# Mutations in an antibody Fv directed at a Jannaschia Hpt domain-containing protein

Target, an Hpt domain-containing protein from Jannaschia: MIDTERIAELQAEIGAEDLSCIVSVYLEEARATLAQIAAGLTEEDHARAIHFLRSGALNIGLSGVADVAGKMTCRAASSRDDCADRFRDVLDHTMAEVTDSLA

Starting Fv, numbered sequentially along each chain: VH: EVQLQQSGADLVKPGASVKLSCTASGFSLILYYIHWVKQRPEQGLEWIGRILFRYGVAKYDPKFQGKATITTDTSSNTAYLQLSSLTSEDTAVYYCASESLFNPGAADYWGQGTSVTVSS VL: DIQMTQSPASLSASVGETVTITCRASGNIDNELAWYQQKQGKSPQLLVYSASILADGVPSRFSGSGSGTQYSLKINSLQPEDFGSYYCQHDEGSRFTFGGGTKLEIK

Predicted complex (target, then binder):
Amino acid sequence: MIDTERIAELQAEIGAEDLSCIVSVYLEEARATLAQIAAGLTEEDHARAIHFLRSGALNIGLSGVADVAGKMTCRAASSRDDCADRFRDVLDHTMAEVTDSLA
Amino acid sequence: EVQLQQSGADLVKPGASVKLSCTASGFSLILYYIHWVKQRPEQGLEWIGRILFRYGVAKYDPKFQGKATITTDTSSNTAYLQLSSLTSEDTAVYYCASESLFNPGAADYWGQGTSVTVSS
Amino acid sequence: DIQMTQSPASLSASVGETVTITCRASGNIDNELAWYQQKQGKSPQLLVYSASILADGVPSRFSGSGSGTQYSLKINSLQPEDFGSYYCQHDEGSRFTFGGGTKLEIK
């Protein structure tokens, strides 16, 4: 779920408490973005949402979130809720894994 | 309104130092990188470096190591670029630009630029 | 280190024409490329990021494309406000590398 090398780099630069806070803020915004995807987005806004979920996650070491975002095609109304639920499970487990890594 | 506001033009002598400022209004820089970019007259854009605003973690292009120092003041939502040992090669417009930590890859907001003129 | 080669260095075109500006990377950059517009006397403004995603508020006549080492910015039906300079930019770990620029002038 996480890129341990990237997490260690960030922890050395900003400390464990601040990194945990940044990850928590990102995951909260990711859940909001996922809700927008589930409600339906234009093609352009969907691309912007996927960039946030993938590239943003990579930048802070959340490789599991980035991987799911890179495989996501939740554009069709019939699949949006199921994709959102699977992605939400990854988000929920990611915070716990980051917390354990920083302990 | 979201903007980056930069300090005013500076006329300085060779060998001196100058410190430029970049203040965000309408948004917090807490989760941003601030980049500094140089543009000499009629020339292209040169990346100087960037800082992770909240934490003061700066990185530089090797060409600007020792020339440029990037710092922040979180209480005033301001980033700074200090240029030392000025020469005529430092005469340029200097831009600050913001990059979201969560939407990386490009600078989404740019300051208006600060003109620095080094005259002998 | 990745180097960005932008072409052409300058270009003349008329209002209503379609133009294409290219940017070549010295190695694969996996769509980590942005395009900026700089009007004369103004600061740069983001047009495209991640090779093909339009920034918010950018007119749909702008489009970015490409993959691997070759990328393009296309401007359909040029408007008077589109003249100025254009820069590509590669990002690697929040370190930026700019192309040399393309000056787009009115014919």
């Amino acid at each position: 779920m996480i890129d341990t090398e990237r997490i260690a780099e960030l922890q050395a630069e900003i400390g464990a408490e601040d990194l945990s806070c940044i990850v928590s803020v990102y995951l909260e915004e990711a859940r909001a973005t996922l809700a927008q995807i589930a409600a339906g987005l234009t093609e352009e806004d969907h691309a912007r949402a996927i960039h946030f979920l993938r590239s943003g996650a990579l930048n802070i070491g959340l490789s599991g979130v980035a991987d799911v975002a890179g495989k996501m095609t939740c554009r069709a109304a019939s699949s949006r809720d199921d994709c959102a639920d699977r992605f939400r499970d990854v988000l929920d487990h990611t915070m716990a894994e980051v917390t354990d890594s920083l302990a | 309104e979201v903007q980056l506001q930069q300090s005013g033009a500076d006329l300085v002598k060779p060998g001196a130092s100058v410190k430029l400022s970049c203040t965000a209004s309408g948004f917090s820089l807490i989760l941003y990188y601030i980049h500094w970019v140089k543009q000499r007259p009629e020339q292209g854009l040169e990346w100087i470096g960037r800082i992770l605003f909240r934490y003061g973690v700066a990185k530089y292009d090797p060409k600007f190591q020792g020339k440029a120092t990037i710092t922040t003041d979180t209480s005033s939502n301001t980033a700074y670029l200090q240029l030392s040992s000025l020469t005529s090669e430092d005469t340029a417009v200097y831009y600050c630009a913001s990059e979201s930590l969560f939407n990386p890859g490009a600078a989404d907001y740019w300051g208006q630029g600060t003109s620095v003129t080094v005259s002998s | 280190d990745i180097q960005m080669t932008q072409s052409p260095a300058s270009l003349s075109a008329s209002v209503g024409e379609t133009v294409t500006i290219t940017c070549r990377a010295s190695g694969n950059i996996d769509n980590e490329l942005a395009w900026y517009q700089q009007k004369q006397g103004k600061s740069p403004q983001l047009l495209v990021y991640s090779a093909s995603i339009l920034a918010d508020g950018v007119p749909s006549r702008f489009s970015g494309s490409g993959s691997g080492t070759q990328y393009s910015l296309k401007i359909n039906s040029l408007q008077p406000e589109d003249f100025g300079s254009y820069y590509c930019q590669h990002d690697e770990g929040s370190r930026f590398t700019f192309g040399g620029g393309t000056k787009l002038e009115i014919k």

All structures and changes in binding described here were predicted by computation, not measured.

## Heavy L101->W + heavy F102->M

In the heavy L101->W + F102->M variant, the predicted hold on the target was far weaker than in the starting design. Within CDR-H3, L101 had lain against target I22 and I60, its backbone hydrogen-bonded to N59, while F102 had covered target I22, V25, Y26, E29 and F52. The candidate could not be placed reliably and was discarded. Added bulk at 101 or the missing ring at 102 may have spoiled the fit.

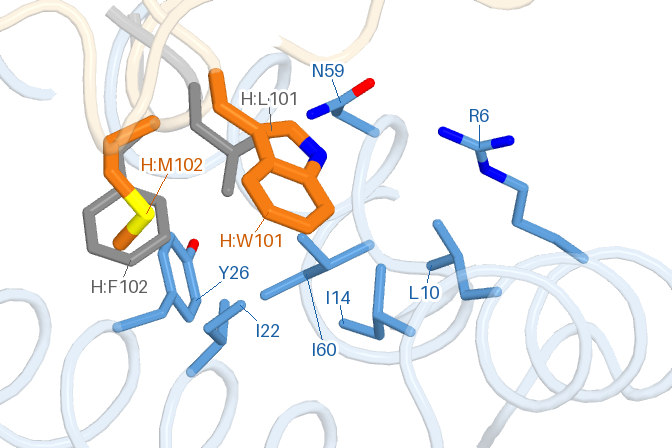
Heavy L101->W + F102->M near target I22, Y26, N59 and I60, with old side chains gray, new ones orange and target residues blue. The close-ups each come from a single predicted structure, whose polar contacts are dashed; only those that persist from model to model count as bonds in the text.

## Heavy Y55->F + light A55->G + light G93->L

Incorporating heavy Y55->F + light A55->G + light G93->L was predicted to boost affinity, and this candidate became the best design so far. Heavy F55 met target I14, D18 and I22 as tyrosine had, suggesting that the hydroxyl was dispensable. Light G55 gave up a faint contact with target R48, and light L93 newly grazed target R6, L58 and N59.

Elsewhere, light E32 gained a salt bridge to target R54 and a hydrogen bond to S55, and light S50 reached target H51. Heavy L101 and N103 left target I22 and H51, respectively. Closer light-chain engagement may explain the gain, which no single mutation could claim.

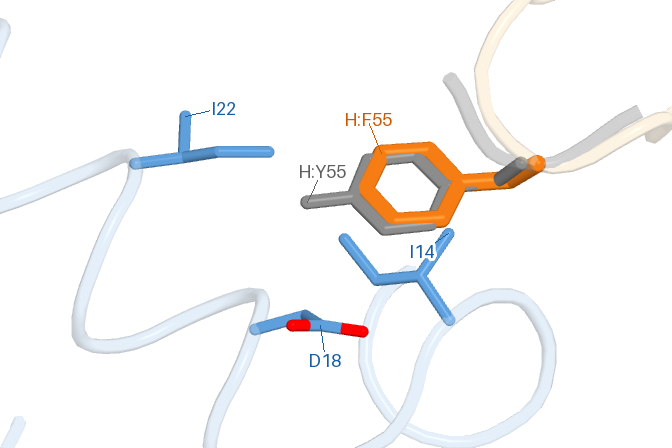
Heavy Y55->F beside target I14, D18 and I22.

## Heavy P104->Y + light L93->K + light S94->Y

The computed effect of heavy P104->Y + light L93->K + light S94->Y was severely detrimental, and the candidate was dropped. Heavy P104 had nestled against target S55, G56 and N59, with a backbone hydrogen bond to H51; the light residues had made only glancing contacts. No dependable complex emerged. Tyrosine probably needed more room than proline, and light K93 may have been repelled by target R6.

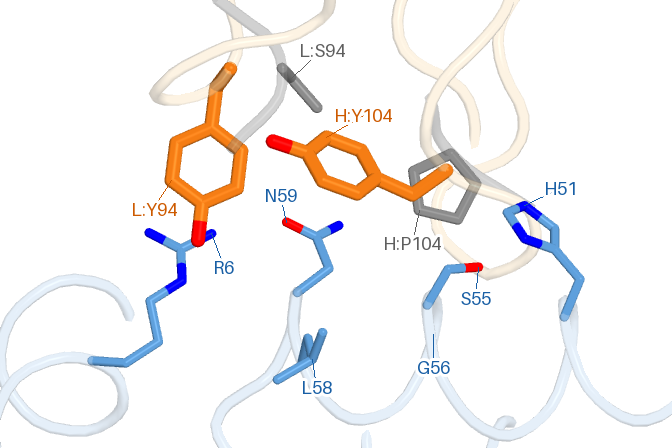
Heavy P104->Y + light S94->Y near target R6, H51, S55, G56 and N59.

## Heavy F102->E + light Y49->H

The predicted consequence of heavy F102->E + light Y49->H was greatly weakened binding, so neither mutation was kept. The binding mode became uncertain. Glutamate would have put a charge on a largely hydrophobic patch, close to the like-charged target E29. The light framework residue Y49, which had rested on target H51, also became smaller.

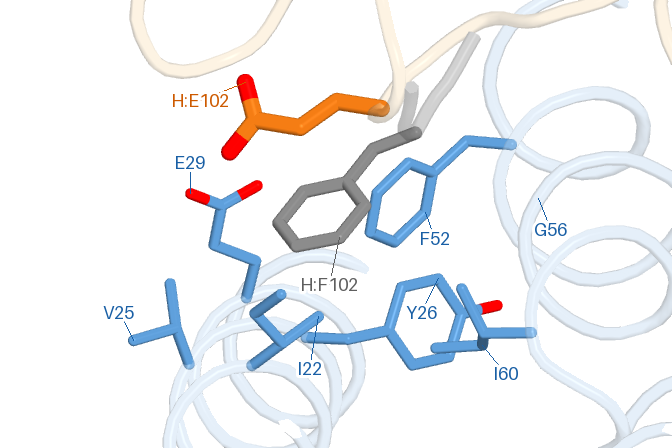
Heavy F102->E, overlaid on the earlier pose, among target I22, V25, Y26, E29 and F52.

## Heavy F102->V + heavy P104->L

Introducing heavy F102->V + P104->L sharply lowered predicted affinity, and the pair was rejected. No credible arrangement was found. Valine, though hydrophobic, was perhaps too short for the surface around target V25 and Y26, while leucine removed the backbone constraint of proline next to target S55 and G56.

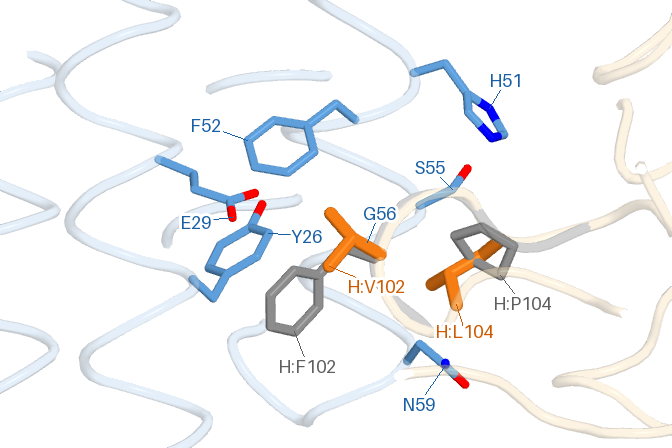
Heavy F102->V + P104->L, overlaid on the earlier pose, near target Y26, F52, S55 and G56.

## Heavy R54->D + heavy F102->K

Modelled binding after heavy R54->D + F102->K deteriorated greatly, leaving the best design so far unchanged. Heavy R54 had formed a salt bridge with target D18, which aspartate would be expected to repel. Lysine again brought charge to the hydrophobic site of heavy F102. With the complex poorly defined, either explanation remained possible.

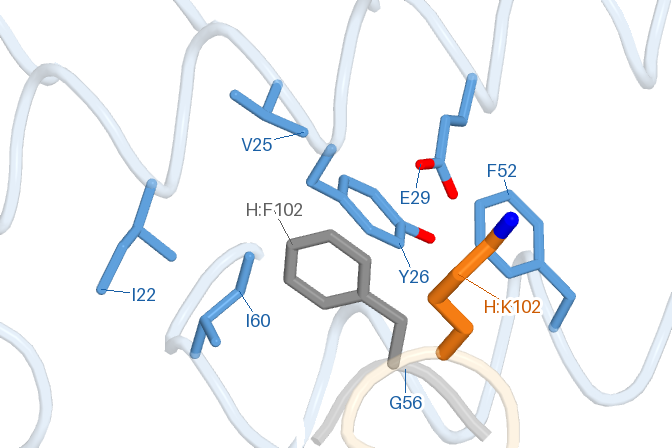
Heavy F102->K, overlaid on the earlier pose, among target I22, V25, Y26, E29 and F52.

## Heavy L52->W + light N31->G

In the heavy L52->W + light N31->G variant, the predicted hold was much stronger, making it the best design so far. In CDR-H2, L52 had only brushed target I14, whereas the broad indole of W52 lay on both L10 and I14. Light 31 had no stable target contact before or after, so added hydrophobic burial was the likelier cause, although it was not tested alone.

Heavy L101 also exchanged target I60 for I22. Light L93 settled on target R6, and heavy K59 came near that same positive residue.

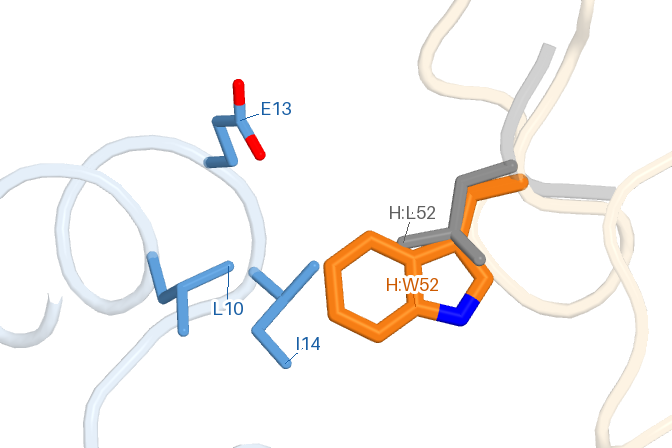
Heavy L52->W beside target L10, E13 and I14.

## Heavy L101->Y + light I53->W

Incorporating heavy L101->Y + light I53->W was predicted to reduce affinity drastically, and both were set aside. Light I53 had fitted against target A47, R48 and H51, and heavy L101 against target I22. The candidate had no trustworthy placement, perhaps because one or both aliphatic sites lacked room for an aromatic ring.

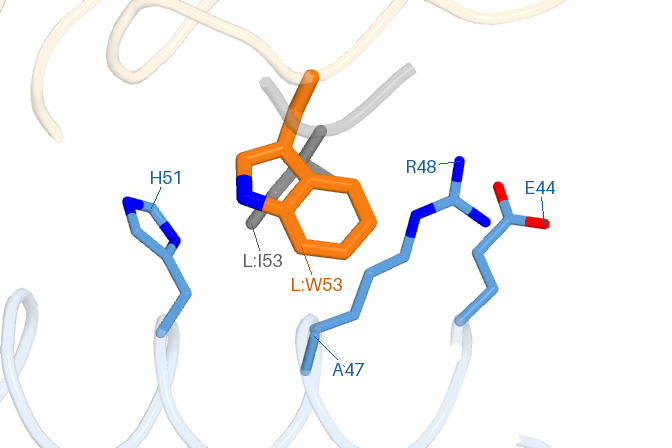
Light I53->W beside target E44, A47, R48 and H51.

## Heavy L101->P + heavy N103->F + light Y49->S

The expected effect of heavy L101->P + heavy N103->F + light Y49->S on affinity was strongly detrimental, and the candidate was abandoned. Its position on the target was unresolved. Proline may have distorted the heavy-chain backbone that bonded to target N59. Phenylalanine added bulk where heavy N103 had met target F52, and light S49 lacked the ring that had contacted target H51.

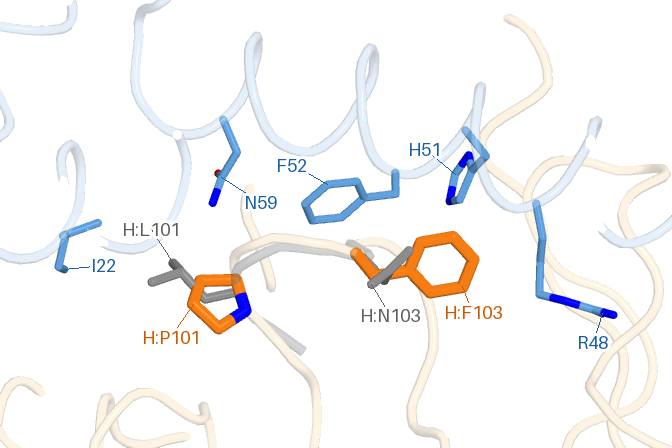
Heavy L101->P + N103->F near target I22, H51, F52 and N59.

## Heavy F55->H + heavy L101->F + light D30->E

Heavy F55->H + heavy L101->F + light D30->E led to much weaker predicted binding and went no further. No convincing complex was obtained. Histidine offered a more polar ring to target I14 and I22, and light D30 had only skimmed target R54. Another aromatic at heavy 101 strengthened the suspicion that space there was limited.

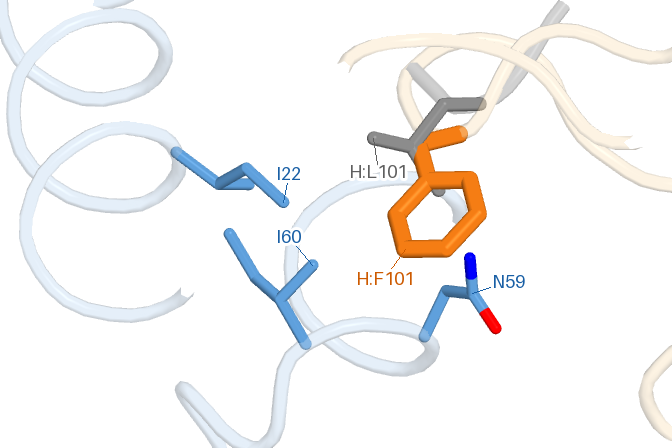
Heavy L101->F beside target I22, N59 and I60.

## Heavy K59->Q + heavy F102->Y + light L93->D

Introducing heavy K59->Q + heavy F102->Y + light L93->D lowered computed affinity steeply, and the mutations were not retained. Heavy K59 had formed salt bridges with target E9 and E13; Q59 instead touched target N59 and hydrogen-bonded to the L58 backbone. Heavy Y102 kept only target F52.

Light D93 left target R6 for R54, S55 and L58, forming a salt bridge with R54 as light E32 lost its own. Heavy V57 and N103 also lost their contacts. The Fv appeared to have shifted, and its new interactions evidently did not compensate.

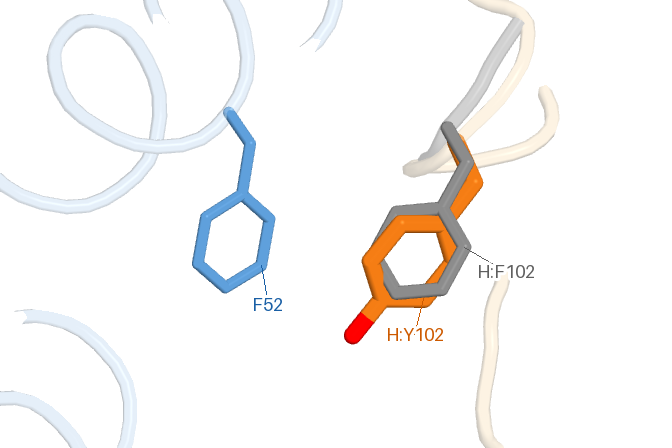
Heavy F102->Y beside target F52, with the earlier binder overlaid on the new pose.

## Heavy N103->T + light L93->V

Predicted binding after heavy N103->T + light L93->V deteriorated greatly, and the best design so far stood. Heavy T103 kept target F52 and added H51, while the shorter light V93 merely grazed target R6 and N59. These modest changes did not explain so large a loss.

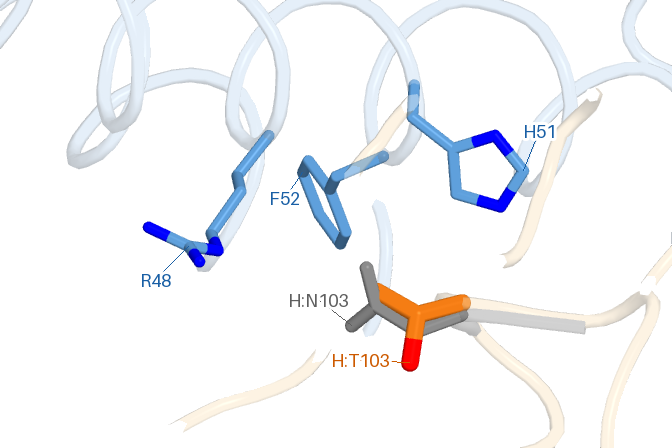
Heavy N103->T beside target R48, H51 and F52.

## Light E32->V + light I53->L

In the light E32->V + I53->L variant, the modelled hold was weaker, so it was not adopted. Valine could supply neither the salt bridge to target R54 nor the hydrogen bond to S55. Light L53 kept target A47 and H51 but lost R48, as did light D56, formerly its salt-bridge partner.

Heavy R50 replaced heavy K59 in pairing with target E13, and heavy N103 traded target F52 for a hydrogen bond to H51. The lost pairings with the target's arginines plausibly accounted for the decline.

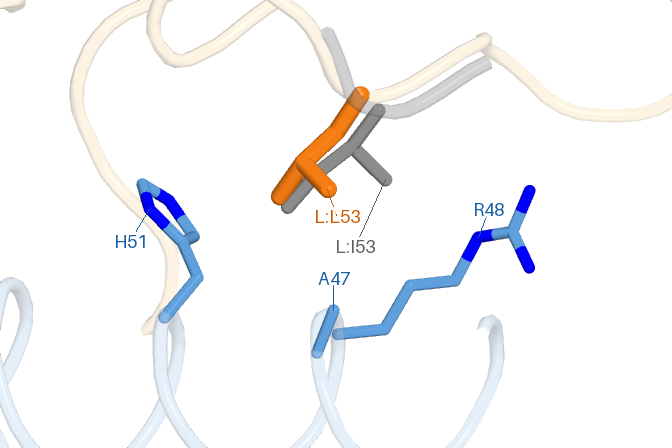
Light I53->L beside target A47, R48 and H51.

## Heavy N103->F + light L93->N

Incorporating heavy N103->F + light L93->N was predicted to reduce affinity, and the pair was discarded. Heavy F103 extended from target F52 to R48 and H51, but light S50 and I53 lost target H51 and R48, respectively, as though displaced. Light N93 scarcely reached target R6, and heavy K59 lost its salt bridge to target E13. Wider contact at one position thus coincided with losses at others.

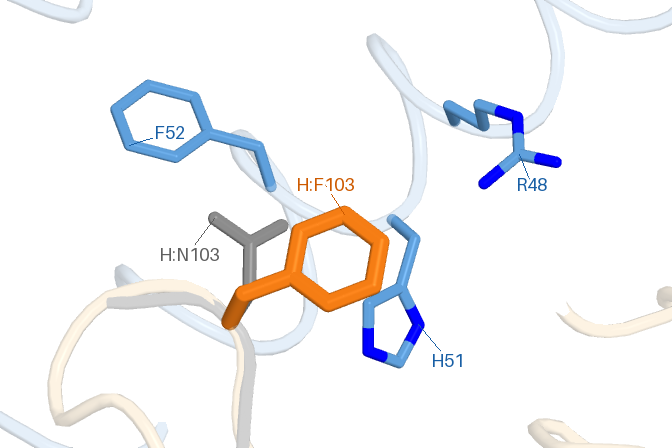
Heavy N103->F beside target R48, H51 and F52.

## Heavy Y33->W + light I53->K

The computed effect of heavy Y33->W + light I53->K was highly detrimental, and neither was carried forward. The candidate adopted no reliable orientation. Heavy Y33 had hydrogen-bonded to target N59, which the larger, differently shaped tryptophan might not reproduce. Light K53 would have placed a positive charge beside target R48.

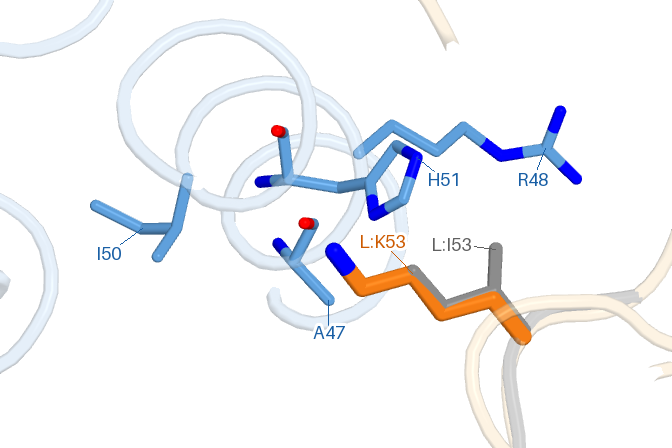
Light I53->K, overlaid on the earlier pose, near target A47, R48, I50 and H51.

## Heavy F55->Y + light G55->A + light R95->Q

The predicted consequence of heavy F55->Y + light G55->A + light R95->Q was weakened binding, so the best design so far remained. Both 55 positions reverted to their starting residues, yet heavy 55 still met target I14, D18 and I22, and light 55 still brushed target R48. Light 95 stayed out of stable contact. The contacts offered no explanation.

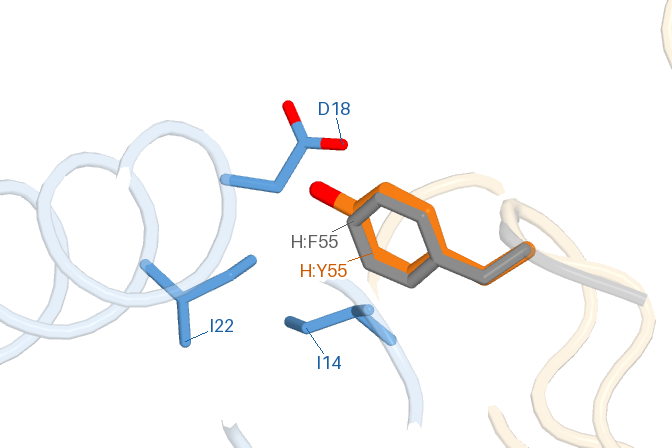
Heavy F55->Y beside target I14, D18 and I22.

## Heavy L101->I + heavy A106->Y + light E32->D

Introducing heavy L101->I + heavy A106->Y + light E32->D raised predicted affinity, giving a new best design so far. Heavy I101 preserved the backbone hydrogen bond to target N59 but left I22. Heavy Y106 reached target H51, which alanine had not, while light I53 lost that contact. Light D32 kept the salt bridge to target R54 without the hydrogen bond to S55. The new tyrosine contact was a plausible source of the gain, but was not isolated.

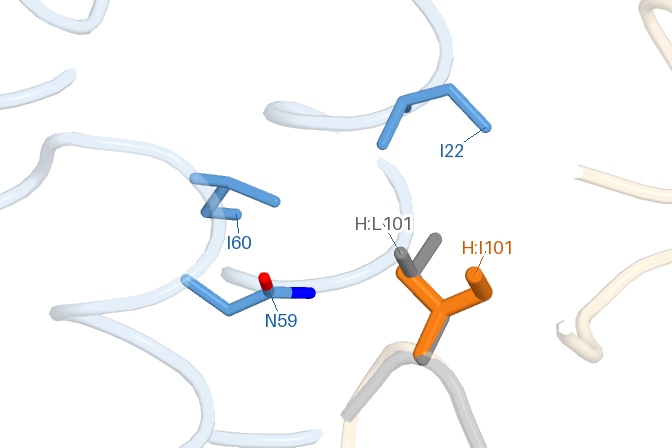
Heavy L101->I beside target I22, N59 and I60.

## Heavy F102->L + light L54->E + light D56->W

Modelled binding after heavy F102->L + light L54->E + light D56->W remained comparable, and the candidate did not replace the best design so far. Heavy L102 retained only target V25 and Y26. Light E54 preserved the backbone hydrogen bond to target R48, while light W56 lay against that arginine in place of a salt bridge. A ring at heavy 102 was therefore not indispensable here, although the light mutations may have offset a loss.

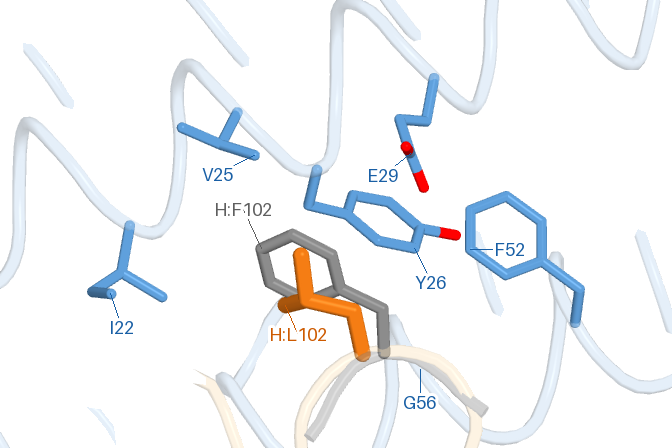
Heavy F102->L among target I22, V25, Y26, E29 and F52.

## The final design and the target's preferences

The best design overall carried heavy L52->W + Y55->F + L101->I + A106->Y and light N31->G + E32->D + A55->G + G93->L. Its interface was modelled with confidence, and its predicted binding was far better than at the start.

Final sequence: VH: EVQLQQSGADLVKPGASVKLSCTASGFSLILYYIHWVKQRPEQGLEWIGRIWFRFGVAKYDPKFQGKATITTDTSSNTAYLQLSSLTSEDTAVYYCASESIFNPGYADYWGQGTSVTVSS VL: DIQMTQSPASLSASVGETVTITCRASGNIDGDLAWYQQKQGKSPQLLVYSASILGDGVPSRFSGSGSGTQYSLKINSLQPEDFGSYYCQHDELSRFTFGGGTKLEIK

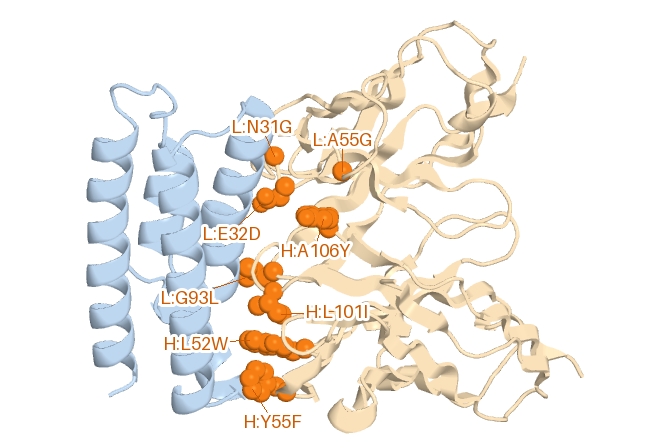
The final complex, with the target pale blue, the binder pale orange and side chains that differ from the start as orange spheres.

The predictions favored hydrophobic coverage of the target's helices: tryptophan at heavy 52 on target L10 and I14, phenylalanine at heavy 55 on target I14 and I22, and phenylalanine, or possibly leucine, at heavy 102 on target V25 and Y26. Tyrosines at heavy 106 and light 49 met target H51, with light I53 on target A47 and R48 and light L93 on target R6. Leucine or isoleucine at heavy 101, asparagine at 103 and proline at 104 suited CDR-H3, whose backbone bonded to target N59 and H51, while heavy Y33 also bonded to target N59.

Around these contacts, the predictions favored complementary charges: lysine at heavy 59 for target E9 and E13, and an acid at light 32 for target R54. Target R48 accepted either aspartate or tryptophan at light 56.

Because mutations were always combined, the warnings remained inferences. The predictions argued against aromatics or proline at heavy 101, charged residues at heavy 102, replacement of heavy N103 or P104, bulk or positive charge at light 53, and removal of the charges that paired with the target's acidic residues and R54.